# Tuning an antibody against a fibronectin type-III domain

The starting design is an antibody Fv that sits around a short helix and its neighbouring loops on a fibronectin type-III domain-containing protein from Verrucomicrobiota. Every structure and binding verdict here comes from computation, not experiment.

Target: MLDLSISGDQVYVNWGWQGYSAFLDQCELQVDRADSKGFVMLAIDTTPGYTDTQPFPSAPAKWTYQAIYRVADNRVGQWSNAVSIAVGV

Starting design: VH: QVHLVQSGSELKKPGASVKVSCKASGYTDDNYEIKWVRQAPGQGLEWMGWIDSFGGERAYAQGFTGRFVFSLDTSVDTAFLEISSLKTEDTGIYYCATHLRSSDSSSSRDLEIETVWGRGTLVTVSS VL: QSVLTQPPSASGTPGQSVNISCSGSSSNIGIMGVYWYQQLPGTAPKLLIYRNNKRSSGVPDRFSGSKSDTSASLAISGLRSEDEADYYCATYDLSLEIELFGGGTKLTVL

A model of the two together, with the target as the first chain:
């Protein structure tokens, strides 16, 4: 499950291991920035939490995030529900 | 150094309730998970489930979805296991455990894990 | 229910080697990392091996782990009397979404 917030001028993506931290290696984060590119790689993360440093657009937009766990550099299980947050200068 | 300090032994009668505590000390991470493991007398380890500090999510193994309740007080980093309507078959040692993760990179090869166990809390249910 | 299968007992003499097996399935050991715990009599479990073959800090190198297909093995070389303990394998089952422990192996050093 993803929990999004605005921290300063950036989106903070809060995530957790859901009780399985001993058995999972990484969390792959992806973002769709409403720029017609769909979901793209944001990070492969080994500790909870990630700050998306992409500057906010001048016009309002909705950024959508999703995540999947990885073991030995392979995706395992299913993608999280996608979660969105409004951004803009 | 992370330590899990569990509450002392409990002697109870059938039908009573018990609440076991598991205090984490020396912990610096914002997100942590506490697992509960039961060991009946002379038996092996039995996974009961987990609770985490991320939104207070929890899960219970099948067979532990009724009378067993996990809770977490993040203000004092203490997890609790409450067992209601105690039965004699609830007799056993109840362990809490957590996993500590560290890595220098995003690579799975650099991941290091430590498992910290509490000393266990003996719960005896006897008429 | 899916369980990890371990022999209930194992034995060896001081200085010899022993292997303790752990059998699982494609939904657990076949995909996920395997952990090995040592439980000395009257004590809490202690981590020996994580992620199939990595030793926890302070664990002597005479303890080693391996995995092949859907099975794992803990090898103990140079057996000592203090190695007499119960040994448990553990992993996660991706299909059932649960953590599994093996039934445990009681090691006797004769």
């Amino acid at each position: 499950m993803l929990d999004l917030s605005i921290s300063g001028d950036q989106v903070y993506v809060n995530w957790g291991w859901q009780g399985y931290s001993a058995f999972l290696d990484q969390c792959e984060l992806q973002v769709d920035r409403a720029d017609s590119k769909g979901f793209v790689m944001l990070a492969i993360d080994t500790t909870p939490g990630y700050t998306d440093t992409q500057p906010f657009p001048s016009a309002p937009a909705k950024w959508t995030y999703q995540a999947i766990y990885r073991v030995a550099d392979n995706r395992v299980g299913q993608w999280s529900n996608a979660v969105s947050i409004a951004v803009g200068v | 150094q992370v330590h899990l300090v569990q509450s002392g032994s409990e002697l109870k009668k059938p039908g009573a309730s018990v609440k076991v505590s598991c205090k984490a000390s020396g912990y610096t991470d914002d997100n942590y998970e506490i697992k509960w493991v039961r060991q009946a007398p002379g038996q092996g380890l039995e996974w009961m489930g987990w609770i985490d500090s991320f939104g207070g999510e929890r899960a219970y193994a099948q067979g532990f979805t009724g009378r067993f309740v996990f809770s977490l007080d993040t203000s004092v980093d203490t997890a609790f296991l409450e067992i209601s309507s105690l039965k004699t078959e609830d007799t056993g040692i109840y362990y809490c455990a957590t996993h500590l993760r560290s890595s220098d990179s995003s690579s799975s090869r650099d991941l290091e894990i430590e498992t910290v166990w509490g000393r266990g809390t003996l719960v005896t249910v006897s008429s | 229910q899916s369980v990890l299968t371990q022999p209930p007992s194992a034995s060896g003499t001081p200085g010899q080697s022993v292997n303790i097996s752990c059998s699982g399935s494609s939904s657990n050991i076949g995909i996920m990392g395997v952990y090995w715990y040592q439980q000395l009599p009257g004590t809490a479990p202690k981590l020996l091996i994580y992620r199939n073959n990595k030793r926890s800090s302070g664990v002597p190198d005479r303890f080693s782990g391996s995995k092949s297909d859907t099975s794992a093995s803990l090898a103990i070389s140079g057996l000592r009397s203090e190695d007499e303990a119960d040994y448990y394998c553990a992993t996660y089952d991706l299909s059932l979404e649960i953590e599994l422990f093996g039934g445990g192996t009681k090691l006797t050093v004769l």

Numbering runs sequentially along each chain, and binder residues are marked heavy or light. The heavy chain follows the target from Asn14 into the helix, Ser21–Phe23, and on to Asp25, while the light chain gathers around Phe23. Each step is compared with the parent sequence, the best design so far.

## The heavy loops and their light-chain neighbours

Heavy Arg101 lies against target Trp17 and Ser21 and hydrogen-bonds to the backbone of Ser21, Leu24 and Asp25; heavy Leu111 touches Asp25. Do Arg101→Gly and Leu111→Gln improve binding, or are they a liability?

They are predicted to be a severe liability, and no reliable pose emerges. Glycine has no side chain to reach that backbone, a likely cause, though the changes are not separated.

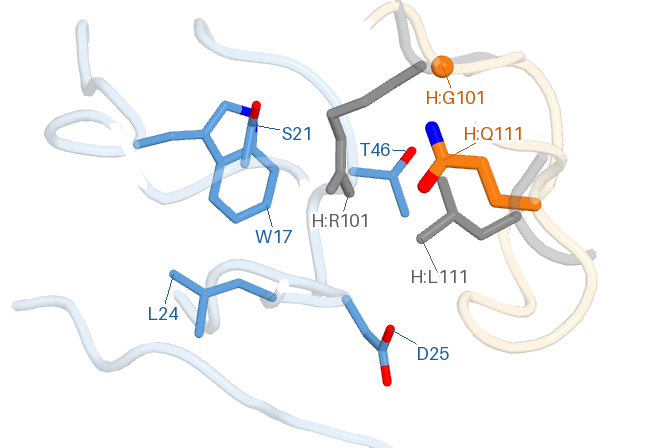
Heavy Arg101→Gly and Leu111→Gln near target Trp17, Ser21 and Asp25, with old side chains gray, new ones orange and target residues blue. Dashes in these pictures mark polar contacts in a single prediction; the discussion ignores those that don't recur across predictions.

Heavy Phe54 covers target Asn14–Gly16, and light Tyr92 meets Tyr20 and Phe23. Do Phe54→Tyr and Tyr92→Asp strengthen, weaken or preserve binding?

They weaken it, by this prediction, leaving the pose uncertain. A charged aspartate plausibly suits two aromatic neighbours poorly, but either change could be responsible.

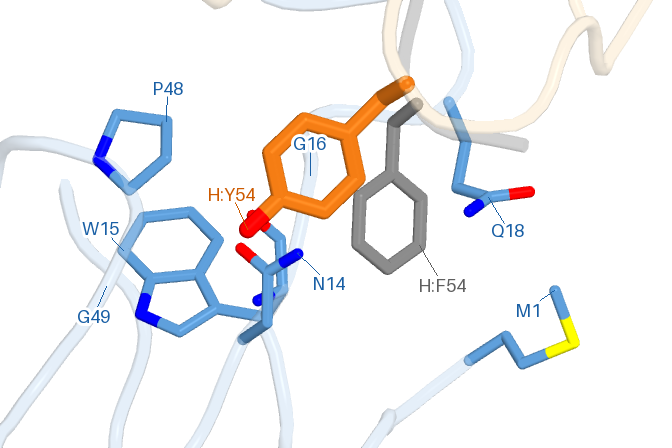
Heavy Phe54→Tyr, laid onto the earlier design's pose, near target Asn14, Trp15 and Gly16.

Like heavy Arg101, light Arg51 bonds to target backbone, at Ala22–Leu24; it also touches Phe23 and forms a salt bridge with Asp25. Would heavy Arg101→Pro with light Arg51→Ile mature affinity?

No, predicted affinity erodes. The pose shifts, with Pro101 against Trp17 and Thr47 and Ile51 against Asp25. Neither side chain can donate hydrogen bonds or offset the aspartate's charge, which probably matters.

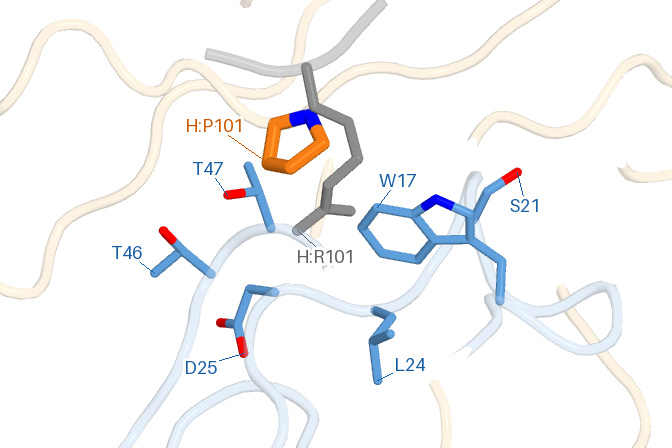
Heavy Arg101→Pro near target Trp17, Asp25 and Thr47.

Heavy Glu33 hydrogen-bonds to target Gly19 and Ser21, near Arg101's backbone contacts. What is the expected effect of heavy Glu33→Asp with Arg101→Lys?

Binding is expected to diminish. Asp33 keeps its bonds and adds the Tyr20 backbone, but Lys101 misses the Asp25 backbone, and light Arg51 lets go of Ala22 and Phe23. Arginine's broad, branched tip may offer something that charge alone cannot.

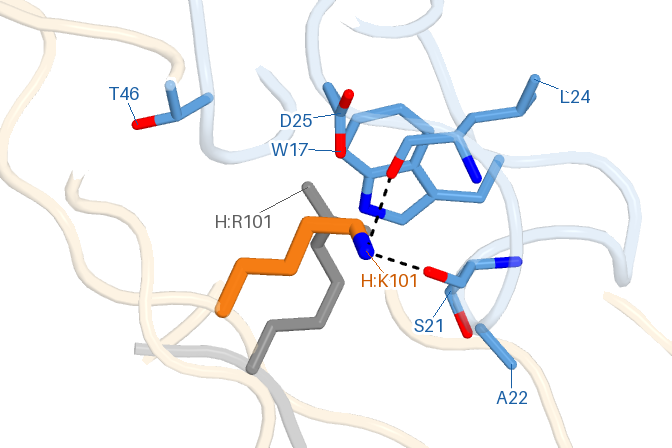
Heavy Arg101→Lys near target Ser21, Leu24 and Asp25.

Heavy His99 rests on target Ala22, and heavy Ser107 grazes Gln26. Does the His99→Met, Ser107→Asn variant show enhanced affinity?

No, predicted affinity is diminished. With no dependable pose, there are no contacts to explain why.

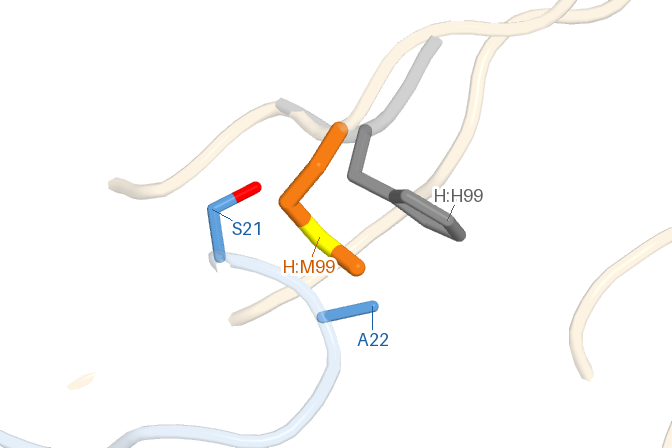
Heavy His99→Met beside target Ser21 and Ala22.

## CDR-H2, CDR-H3 and the rim

Heavy Phe54 lies over target Asn14–Gly16, while heavy Gly55 makes no lasting contact. What's the verdict on Phe54→Leu with Gly55→Met?

Favourable: predicted binding improves, and both changes enter the parent sequence. Leu54 only skims the same stretch and Met55 brushes Asn14, so the contacts do not explain the gain.

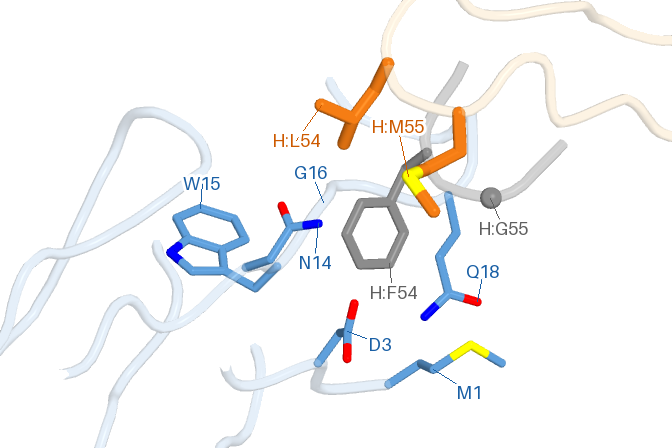
Heavy Phe54→Leu and Gly55→Met near target Asn14, Trp15 and Gly16.

Heavy Ser105 grazes target Thr46, and light Leu94 leans on Val76 and Gly77. Do Ser105→Thr and Leu94→Ala help or hinder?

Neither; the pair is predicted to be neutral and is not kept. Thr105 forms a backbone hydrogen bond with Thr46, Ala94 largely withdraws, and heavy-chain contacts with Asp25 and Gln26 slip. Gains and losses may cancel.

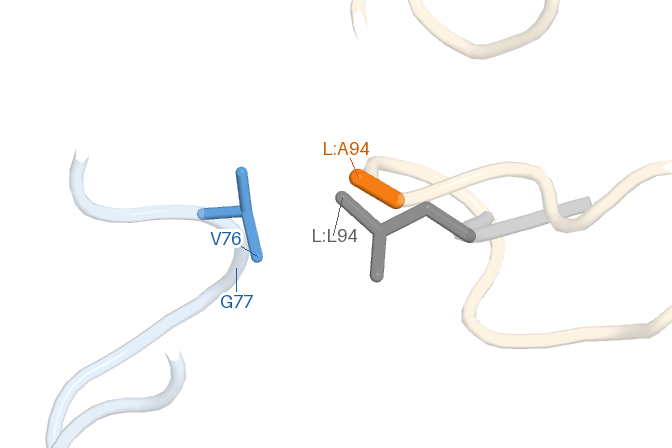
Light Leu94→Ala beside target Val76 and Gly77.

Heavy His99 still rests on target Ala22. Does His99→Asp alone strengthen, weaken or preserve binding?

It strengthens it, by this prediction, and is carried forward. Asp99 still touches Ala22, and heavy Leu111 leaves Asp25. No new contact accounts for the gain, though a short acidic side chain might suit the nearby binder arginines.

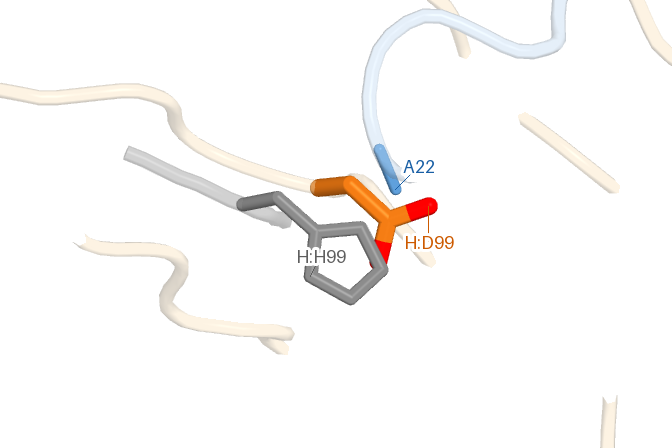
Heavy His99→Asp beside target Ala22.

Heavy Thr115 has no steady hold on the target. Would Thr115→Ala be an affinity-maturing change?

No, predicted affinity stays flat and the parent sequence stands. Alanine makes no steady contact either, as suits a position outside the interface.

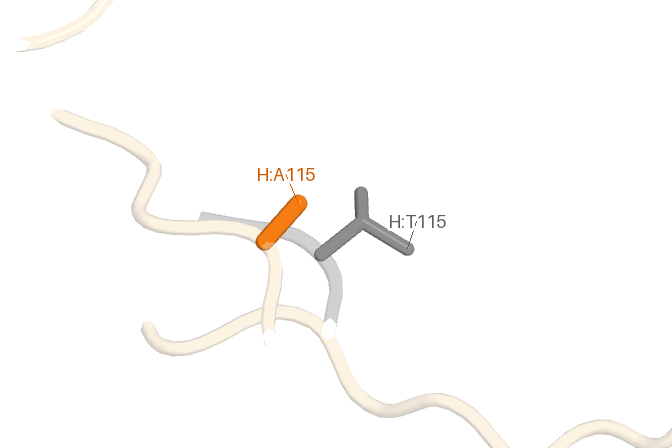
Heavy Thr115→Ala, with no target residue close enough to draw.

## Around the helix and Asp25

Heavy Glu33 bonds to target Gly19 and Ser21, and light Tyr92 contacts Tyr20 and Phe23. What should be expected of Glu33→His with Tyr92→Leu?

Binding is expected to diminish sharply. Leu92 keeps both aromatic partners, while His33 touches Gly19 without any hydrogen bond. Losing a carboxylate that accepts bonds at the start of the helix is a plausible cause, although the smaller leucine may contribute.

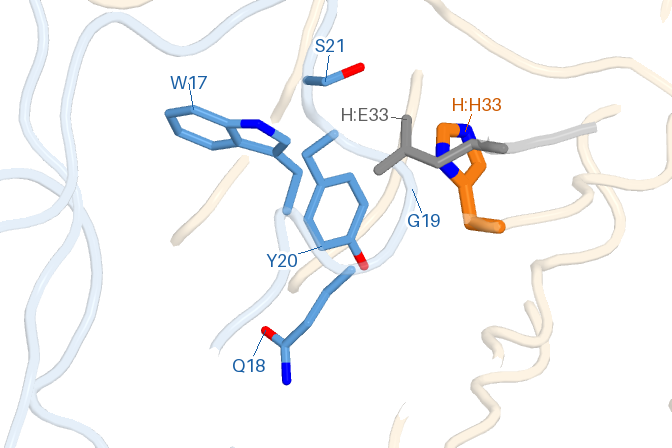
Heavy Glu33→His near target Gly19, Tyr20 and Ser21.

Light Arg51 bonds to the target's Ala22 and Leu24 backbone, touches Phe23 and pairs with Asp25. Does Arg51→Lys enhance affinity over the parent sequence?

No, predicted affinity is comparable, and arginine stays. Lysine retains only the salt bridge, suggesting that positive charge is the main requirement here.

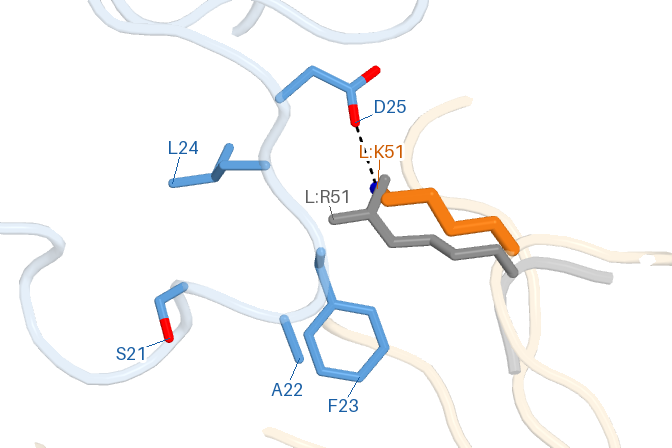
Light Arg51→Lys near target Ala22, Phe23, Leu24 and Asp25.

Heavy Ser108 sits against target Asp25. What's the verdict on Ser108→Leu?

Neutral: predicted binding is essentially unchanged, so serine remains. Leucine reaches Ala72 as well, but extra contact at this edge seems to be worth little.

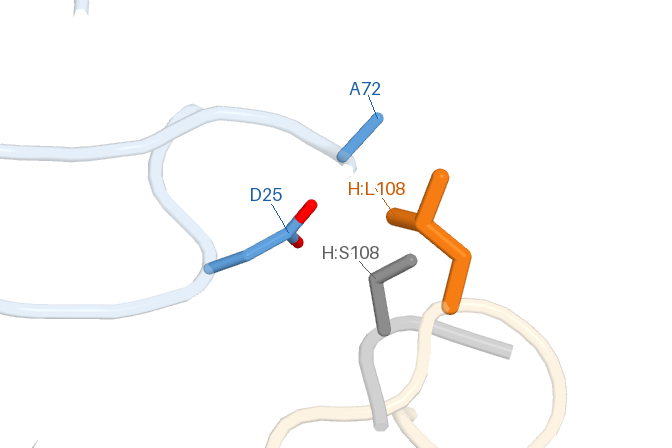
Heavy Ser108→Leu beside target Asp25 and Ala72.

## The aromatic patch at Tyr20 and Phe23

Light Gly33 skims target Phe23; light Tyr35 contacts Ala22 and Phe23 and hydrogen-bonds to the Ala22 backbone. Are Gly33→Ile and Tyr35→Phe an improvement or a liability?

A major liability, as modelled. Ile33 meets Phe23 and Val71, but Phe35 lacks the bonding hydroxyl, and light Arg51 loses its hold on Ala22–Leu24. The missing hydroxyl, crowding by isoleucine, or both could be to blame.

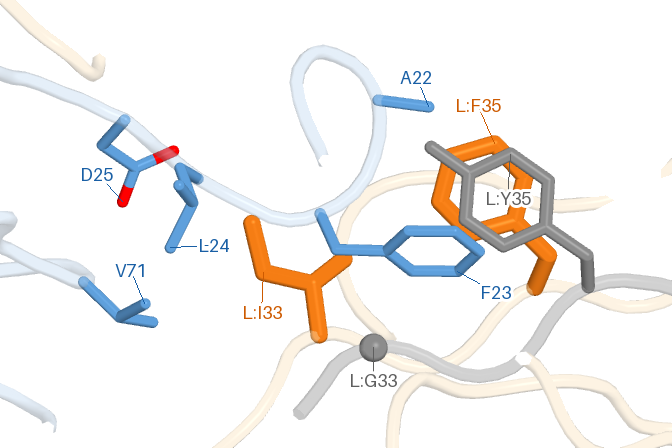
Light Tyr35→Phe and Gly33→Ile near target Ala22, Phe23 and Val71.

Heavy Asn31 touches target Pro48, and light Met32 touches Val71. Do Asn31→Phe and Met32→Phe strengthen, weaken or preserve binding?

They are predicted to strengthen it, and both join the parent sequence. Heavy Phe31 stays on Pro48, light Phe32 spans Tyr20, Phe23 and Val71, and light Ile31 gains Val76, although heavy Glu33 loses its bond to the Ser21 backbone. The rings probably cover these hydrophobic surfaces better, but their shares are unknown.

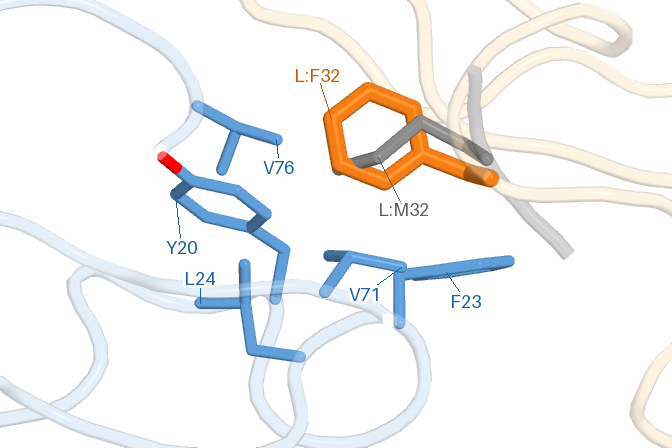
Light Met32→Phe near target Tyr20, Phe23 and Val71.

Heavy Ser106 brushes target Thr46, and light Tyr92 lies against Tyr20 and Phe23. Would Ser106→Ile with Tyr92→Phe mature affinity?

No, modelled affinity erodes and the pair is dropped. Ile106 settles against Thr46 and bonds through its backbone to Gln26, and Phe92 keeps its partners. However, light Phe32 loses Tyr20 and light Ile31 loses Val76, so a loosened CDR-L1 may be the cost.

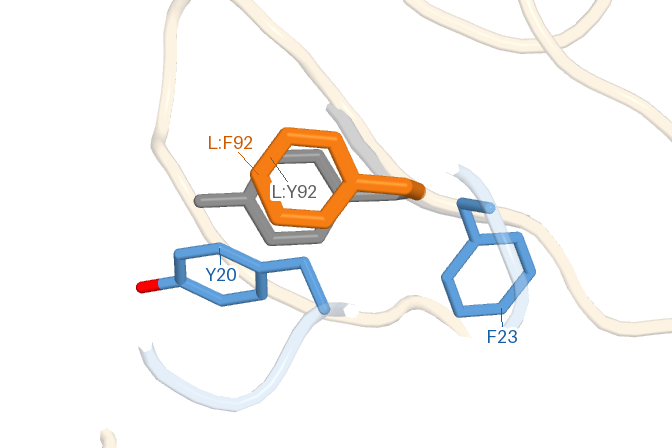
Light Tyr92→Phe beside target Tyr20 and Phe23.

## The whole interface

The best design carries heavy Asn31→Phe, Phe54→Leu, Gly55→Met and His99→Asp, plus light Met32→Phe. It is predicted to bind far better than the start, with a confidently modelled interface.

Final design: VH: QVHLVQSGSELKKPGASVKVSCKASGYTDDFYEIKWVRQAPGQGLEWMGWIDSLMGERAYAQGFTGRFVFSLDTSVDTAFLEISSLKTEDTGIYYCATDLRSSDSSSSRDLEIETVWGRGTLVTVSS VL: QSVLTQPPSASGTPGQSVNISCSGSSSNIGIFGVYWYQQLPGTAPKLLIYRNNKRSSGVPDRFSGSKSDTSASLAISGLRSEDEADYYCATYDLSLEIELFGGGTKLTVL

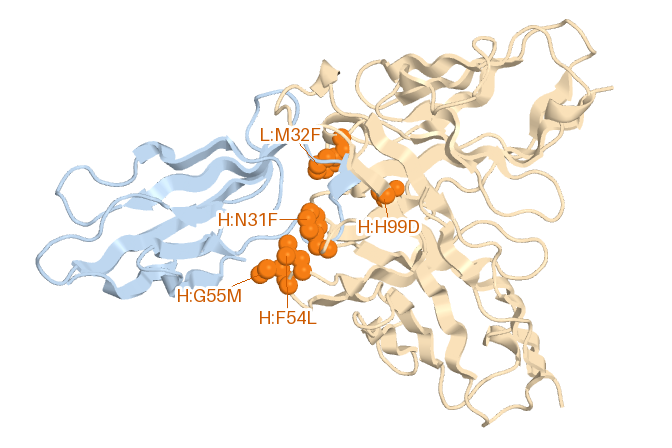
The final complex, with the target pale blue, the binder pale orange and side chains that differ from the start as orange spheres.

What does this target want? The predictions favour polar partners around its helix: heavy Arg101 for the Ser21, Leu24 and Asp25 backbone, an acid at heavy 33 for Ser21, light Tyr35 for the Ala22 backbone, and arginine or lysine at light 51 for the charge on Asp25. Beside Ala22, they prefer aspartate to histidine at heavy 99.

Around these they favour hydrophobic cover: light Phe32 and Tyr92 over Tyr20 and Phe23, heavy Phe31 and Leu54 by Pro48, and heavy Met55 against Asn14 and Trp15.

They argue against replacing heavy Arg101 or light Tyr92, removing the acid at heavy 33, or combining bulk at light 33 with loss of the Tyr35 hydroxyl, though all of that evidence comes from paired changes. The substitutions tried at heavy 108 and 115 offer no predicted gain.